The target was an ASCH domain-containing protein from Rhodobacterales.

Target sequence: MVAYNFLPEFSAAIQAGEKWSTIRPNGKRAHARAGQELQLYTGMRSPRCALLLRVPCAAAMPIEIHRDAAYVNGERRDNPAYFETLAAMEGFANFGNMQAWFDRRYGLPVLDFTQIKWAWATRIEGDAA

Starting nanobody (VHH) sequence: EVQLVESGGGVVQPGRSLRLSCAASGFFIRFFRMHWVRQAPGKGLEWIGNINRIGITEYNPSLKSLVTISRDDSTNTLYLQMNSLRAEDTAIYYCARGIPGVTDDIDGFNYWGKGTLVTVSS

Predicted complex (target, then binder):
């Protein structure tokens, strides 16, 4: 099982099935792999900690975000409709908002990141055992 | 460029049915919560309903028996079916794209069409 923490502003979209991926920097700990259970939280390490969703990881792929393209598993994507889809699955209103958020937080381009995806329909009810 | 274009409005007699279309470009509607909203002459915006990416619909309770929202992912088109039209259904009808996590707050819709006028008149 792999846990991920989210800012409170993403909680509603996650619970409604309108955010179904997260893009995270790579670090010492490995990200989830397909088939591992994800536990998605807000307020981890606080009294307001709440479990938002339990769901199997559907995919985890290397991703880069540039100002004019994304690279997913090394493949260049520069179709504007794909960018809108990427923004939606990440819980942003549009691609411009997503780019601004990542640019402010990390600086574009973001290069050593992983996109972790899940399918809301496969969600697991109840608390982790 | 994200665009929404409504069509199918016009003059219709009371009691008749009408289907409105909303053609989307610049994004794939299957991944978004899509809304219908109307504005009667001299009135504020009234939310009609939405369809989410899974295909589940929600409706304004006052309109629920009169309207049906559907979409065709292959043509990237949203539909509003309206039945038993009355004079009070005269309005400009808009389609709009929602923001993730926002279900019925009109202030949270980030792209709108220009609208199509429906006039219910005998």
């Amino acid at each position: 099982m792999v846990a991920y923490n989210f800012l409170p502003e993403f909680s509603a979209a996650i619970q409604a099935g309108e955010k179904w991926s997260t893009i995270r920097p790579n670090g010492k700990r490995a990200h989830a792999r397909a088939g591992q259970e994800l536990q998605l939280y807000t307020g981890m390490r606080s009294p307001r900690c709440a479990l938002l969703l339990r769901v199997p990881c559907a995919a985890a792929m290397p991703i880069e975000i540039h100002r004019d393209a994304a690279y997913v598993n090394g493949e260049r994507r520069d179709n504007p409709a794909y960018f809108e889809t990427l923004a939606a699955m990440e819980g942003f209103a549009n691609f411009g908002n997503m780019q601004a958020w990542f640019d402010r937080r990390y600086g574009l381009p973001v290069l050593d990141f992983t996109q972790i995806k899940w399918a809301w329909a496969t969600r697991i009810e109840g608390d982790a055992a | 460029e994200v665009q929404l274009v409504e069509s199918g409005g016009g003059v219709v007699q009371p009691g008749r049915s009408l289907r409105l279309s909303c053609a989307a470009s610049g994004f794939f509607i299957r991944f978004f919560r899509m809304h219908w909203v109307r504005q009667a002459p001299g009135k504020g915006l009234e939310w009609i309903g939405n369809i989410n990416r899974i295909g589940i619909t929600e409706y304004n309770p006052s309109l629920k028996s009169l309207v049906t929202i559907s979409r065709d992912d292959s043509t990237n088109t949203l539909y509003l079916q309206m039945n038993s039209l009355r004079a009070e259904d005269t309005a400009i009808y808009y389609c709009a794209r929602g923001i993730p996590g926002v279900t019925d707050d009109i202030d949270g819709f980030n792209y709108w069409g220009k609208g199509t006028l429906v006039t219910v008149s005998s």

The site on the target included a loop bearing Gly17, Glu18 and Trp20, a helical face from Pro80 to Ala88, the loop from Gly91 to Asn94, and Trp120. All structures and changes in binding described here came from computation, and none was measured.

The first variant, Arg97Ala, changed a CDR3 arginine that made a salt bridge with target Glu84 and a hydrogen bond to the backbone of Ala93. It scored far below the starting design, which remained the baseline. The variant could not be placed reliably on the target, probably because alanine offers neither the charge nor the reach for those bonds.

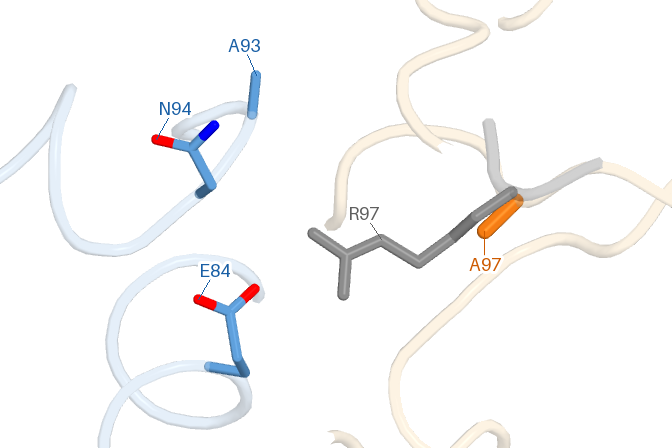
Arg97Ala is laid onto the earlier pose beside target Glu84, Ala93 and Asn94, with the old side chain gray, the new one orange and target residues blue. In every panel, a dashed line is a polar contact in that particular model; the text follows the consensus of the predictions, so the two can differ.

In CDR1, Phe28Val replaced a ring that rested against target Ala81. The swap was predicted to weaken binding and was dropped. Valine only grazed Ala81 and Thr85, which suggested that it was too short to cover this part of the helix.

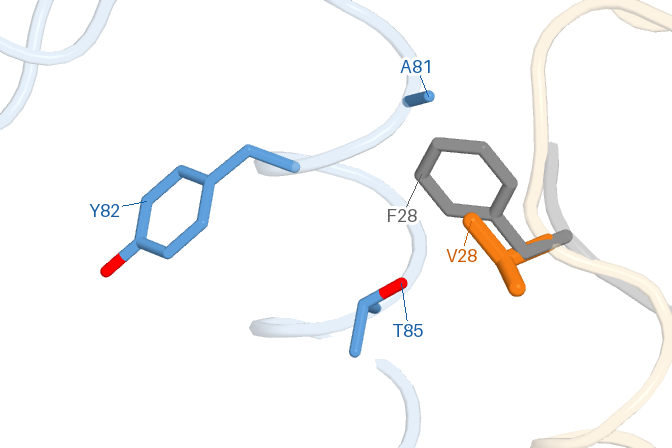
Phe28Val is shown with target Ala81, Tyr82 and Thr85.

Next door, Phe27Pro exchanged a ring that lay against target Glu84. The predicted effect was strongly negative, and phenylalanine stayed. No trustworthy arrangement of the complex emerged. Proline removes the aromatic surface and restricts the backbone, and either change could have unsettled CDR1.

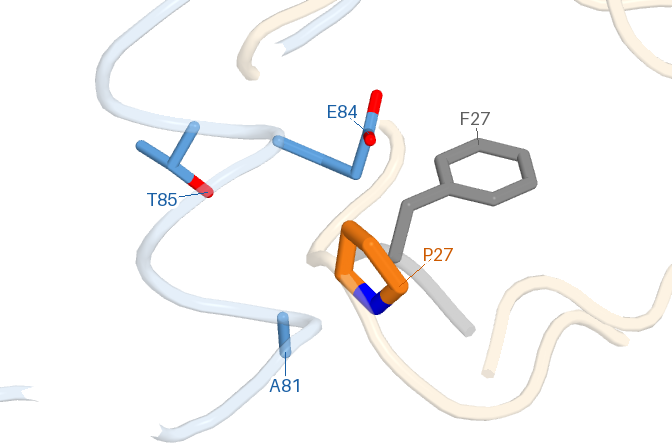
Phe27Pro appears beside target Ala81, Glu84 and Thr85.

Gly26Lys added a long, charged side chain where the binder only brushed target Pro80, Ala81 and Glu84. It scored about level with the baseline and was not kept. Lysine made the same faint contacts, as might be expected at the rim of an interface.

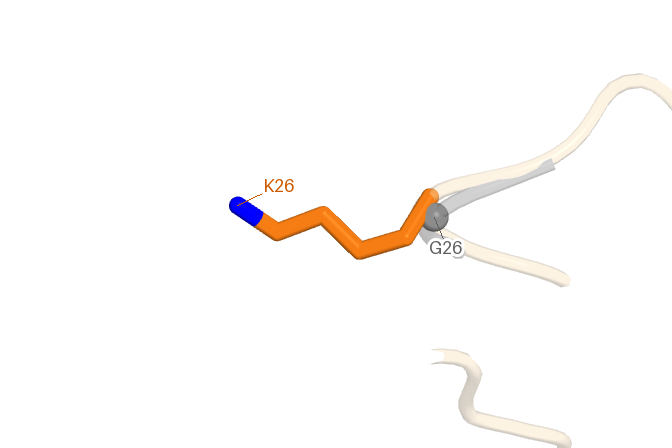
Gly26Lys is shown with no target residue close enough to draw.

Asn110Asp altered a CDR3 residue that hydrogen-bonded to the backbone of target Ala93. This variant was expected to be a much weaker binder and was set aside. Its position on the target was uncertain. Aspartate has nearly the same shape as asparagine, so the likely cost was its negative charge near an acidic site, the loss of a hydrogen-bond donor, or both.

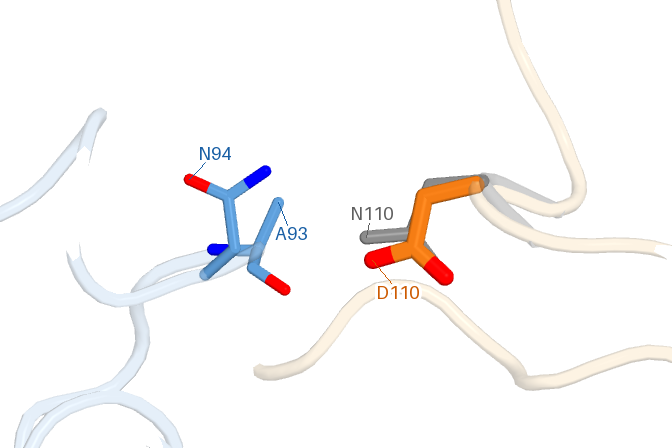
Asn110Asp is overlaid on the earlier pose near target Ala93 and Asn94.

Pro100Gly removed a CDR3 ring nestled against target Glu18, Gly91 and Phe92. The variant scored far below the baseline, so proline was retained. Modelling gave no dependable complex. Glycine probably sacrificed both the packing surface and the stiffness that held the loop in shape.

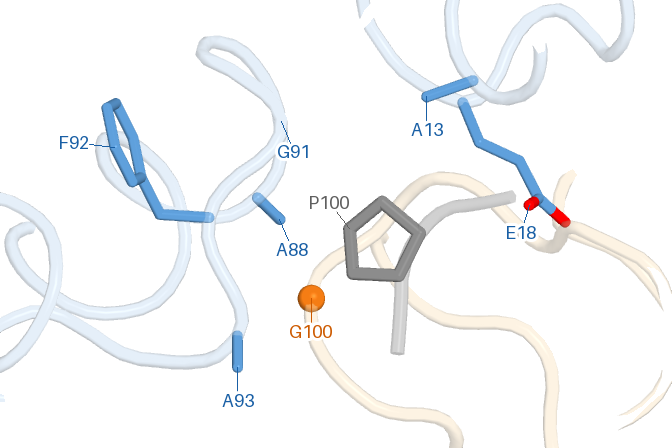
Pro100Gly is laid onto the earlier pose among target residues including Glu18, Gly91 and Phe92.

In CDR2, Ile54Phe changed the residue that leaned on target Trp120. It was predicted to strengthen binding and became the new baseline. Phenylalanine kept the Trp120 contact and also reached Gly17, plausibly because a broad, flat ring suits both a tryptophan and the exposed backbone of a glycine. Binder Arg33 stopped packing against target Glu18 but kept its salt bridge.

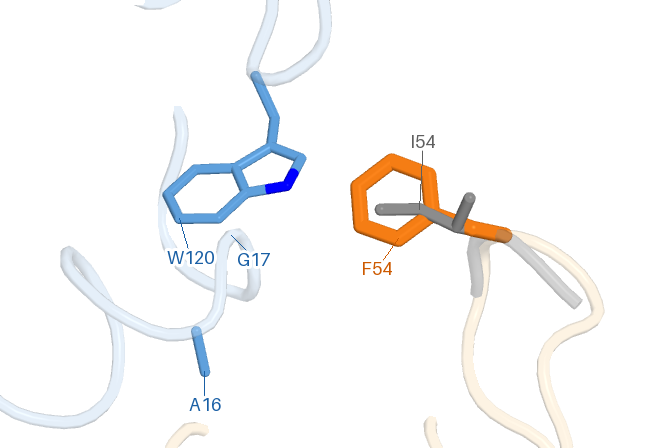
Ile54Phe is shown with target Ala16, Gly17 and Trp120.

On that background, Arg53His replaced an arginine that hydrogen-bonded to the backbone of target Gly17 and lay against Trp20. The predicted effect was large and negative, and arginine stayed. Histidine preserved the hydrogen bond but touched Glu18 instead of Trp20, while binder Pro100 lost its contact with Glu18. Arginine's length and positive charge probably suited the tryptophan ring in a way histidine could not match.

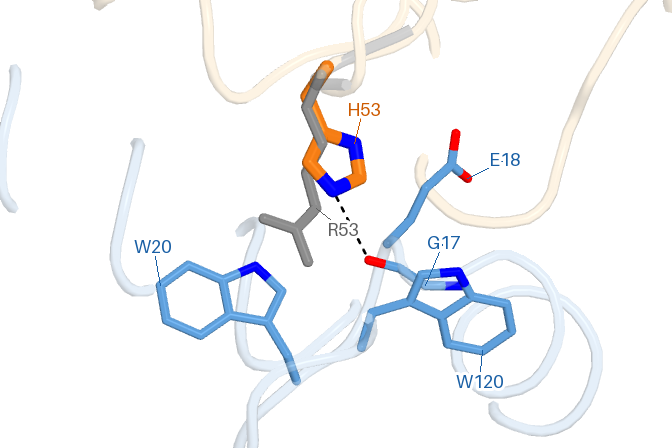
Arg53His appears with target Gly17, Glu18, Trp20 and Trp120.

Asn110Met and Tyr111Asn were made together in CDR3, where the old residues hydrogen-bonded to the target's Ala93 backbone and Asn94, respectively. The pair scored below the baseline and was dropped. Methionine rested against Ala93 without the bond, and Asn111 found no lasting contact. Losing these polar links was a likely cause, although the cost could not be divided between the swaps.

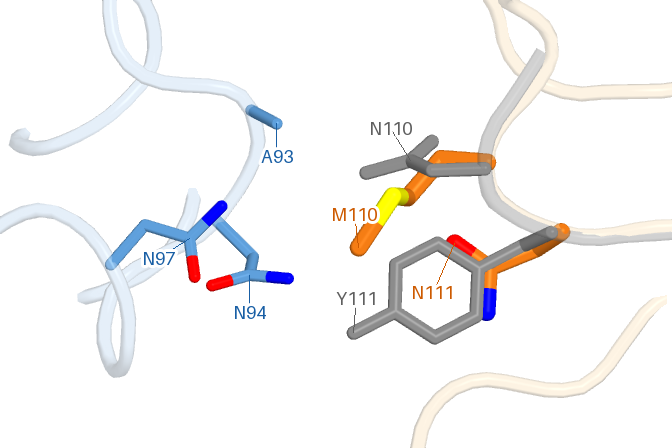
Asn110Met and Tyr111Asn are shown near target Ala93, Asn94 and Asn97.

Asp104His changed a CDR3 residue that had no consistent contact with the target. The variant was expected to be a stronger binder, and His104 joined Phe54 in the baseline. Histidine had no regular partner on the target either, so contacts did not explain the gain. One possibility was that removing a negative charge eased the approach to target Glu18 and Glu84.

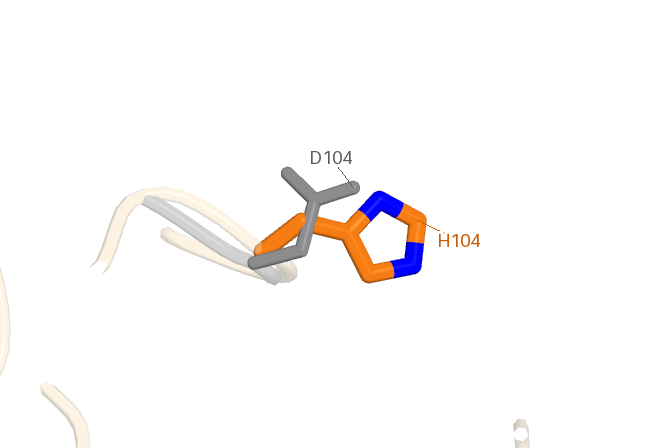
Asp104His is shown with no target residue within drawing range.

Phe109Leu, also in CDR3, replaced a ring that did not steadily touch the target. Predicted binding was essentially unchanged, and the baseline stood. Leucine likewise made no lasting contact. Binder Pro100 lost its packing against target Glu18, which suggested that this particular contact mattered little by itself.

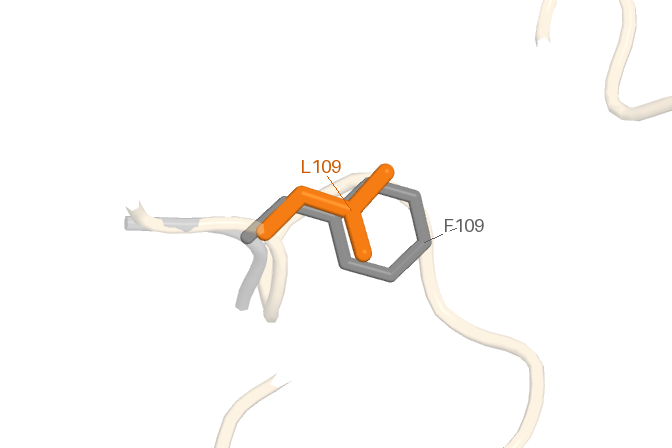
Phe109Leu appears with no target residue near enough to include.

Phe28Tyr added a hydroxyl to the CDR1 ring that sat against target Ala81. It scored about the same as the baseline and was not carried forward. Tyrosine held the Ala81 contact and gained a hydrogen bond to target Asn79. That bond may have done little more than replace one to water.

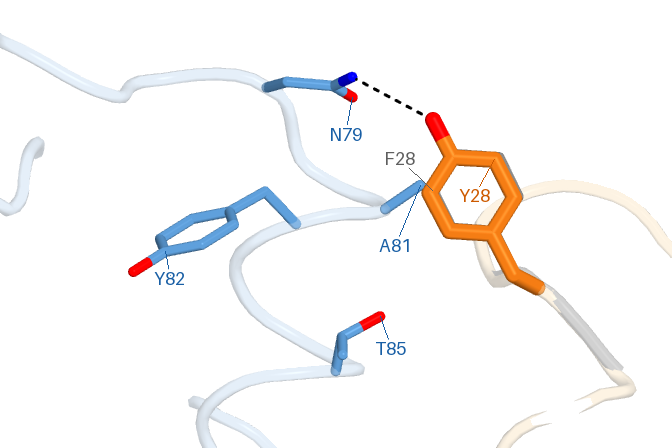
Phe28Tyr is shown beside target Asn79, Ala81, Tyr82 and Thr85.

Phe32Trp in CDR1 was combined with Asp107Ser in CDR3. The phenylalanine had packed against target Glu84 and Ala88, whereas the aspartate had no stable target contact. The predicted effect was positive, and both swaps entered the baseline. Tryptophan kept the old contacts and extended to Ala93, while serine found no steady partner. Binder Tyr111 gained packing against target Asn94, and binder Asn110 lost its hydrogen bond to Ala93. The larger ring, the reduced negative charge or both could have helped, since neither swap was tried alone.

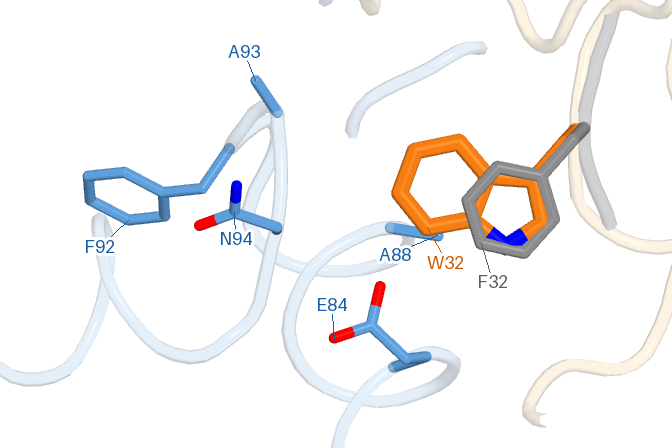
Phe32Trp is shown with target Glu84, Ala88, Phe92, Ala93 and Asn94.

Phe27Val and Phe54Tyr changed two binder rings, the first lying against target Glu84 and the second against Gly17 and Trp120. Together they were predicted to weaken binding greatly, and neither was kept. Valine still touched Glu84, and tyrosine retained its predecessor's contacts while adding a hydrogen bond to the Gly17 backbone. Elsewhere, binder Asn110 regained its bond to target Ala93, but binder Tyr111 lost its hold on Asn94, and binder Arg33 did not pack against Glu18. The nanobody may have shifted on the site, though neither swap could be singled out as the cause.

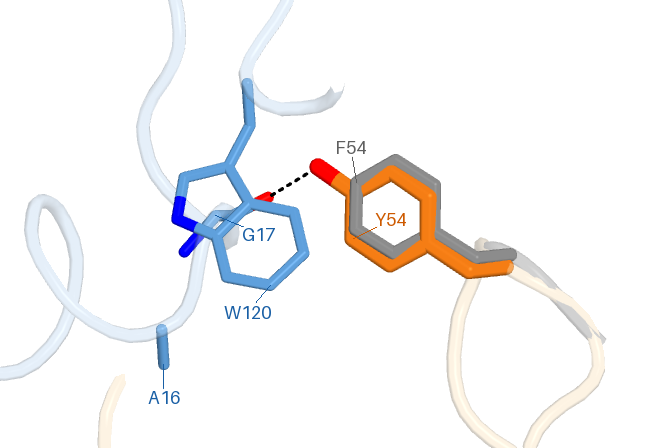
Phe54Tyr appears beside target Ala16, Gly17 and Trp120.

Gly101Gln placed a side chain on a CDR3 residue whose backbone hydrogen-bonded to target Glu18. It scored far below the baseline and was rejected. Glutamine reached target Ala12 and Ala13, but the backbone bond disappeared, as did the packing of binder Arg33 and Pro100 against Glu18. Glycine's small size or backbone freedom probably let the loop sit close to the target.

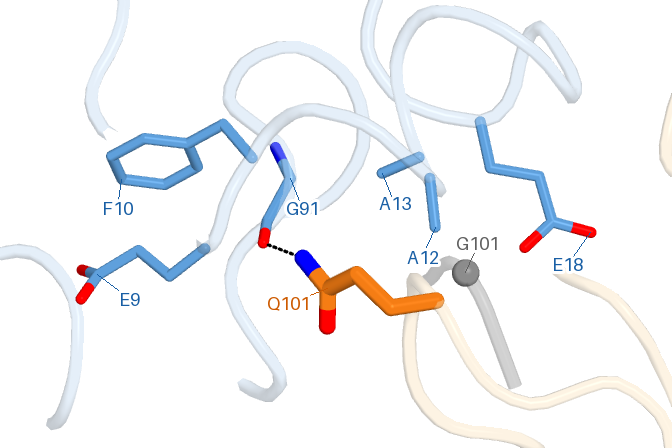
Gly101Gln is shown among target residues including Ala12, Ala13 and Glu18.

The best design overall carried Phe32Trp, Ile54Phe, Asp104His and Asp107Ser. It scored far above the starting nanobody, and its interface was predicted with confidence.

Final sequence: EVQLVESGGGVVQPGRSLRLSCAASGFFIRFWRMHWVRQAPGKGLEWIGNINRFGITEYNPSLKSLVTISRDDSTNTLYLQMNSLRAEDTAIYYCARGIPGVTHDISGFNYWGKGTLVTVSS

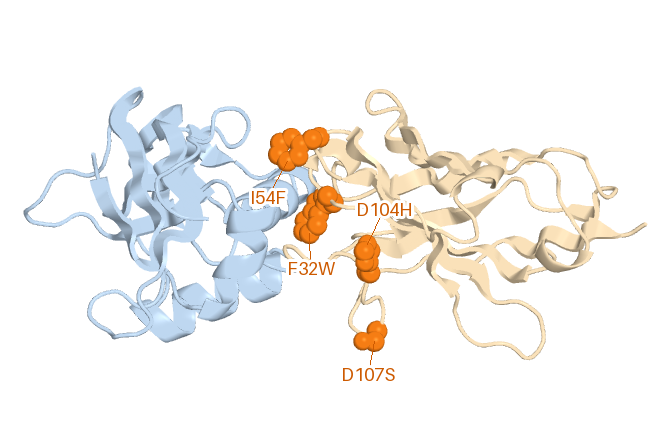
The whole final complex is shown with the target pale blue, the binder pale orange and the side chains that differ from the start as orange spheres.

The predictions favored a binder that met the target's Glu18 and Glu84 with arginines, at positions 33 and 97, and covered the helical face with CDR1 aromatics. Phe27, Phe28, Phe31 and Trp32 supplied that cover, with tyrosine serving about as well at 28, although Phe31 and Arg33 were never varied. In CDR2, the preference was for a long, positive Arg53 against target Trp20 and an aromatic Phe54 against target Gly17 and Trp120.

In CDR3, the predictions favored a rigid Pro100 followed by a small Gly101, along with a neutral Asn110 and a Tyr111 able to reach target Asn94. Both variants that removed an aspartate, at 104 or 107, scored higher, though only the swap at 104 was isolated. The changes to avoid were shortening Arg53, Arg97 or Phe28, and introducing proline at 27, glycine at 100, bulk at 101 or negative charge at 110. An added hydrogen bond did not by itself ensure stronger predicted binding.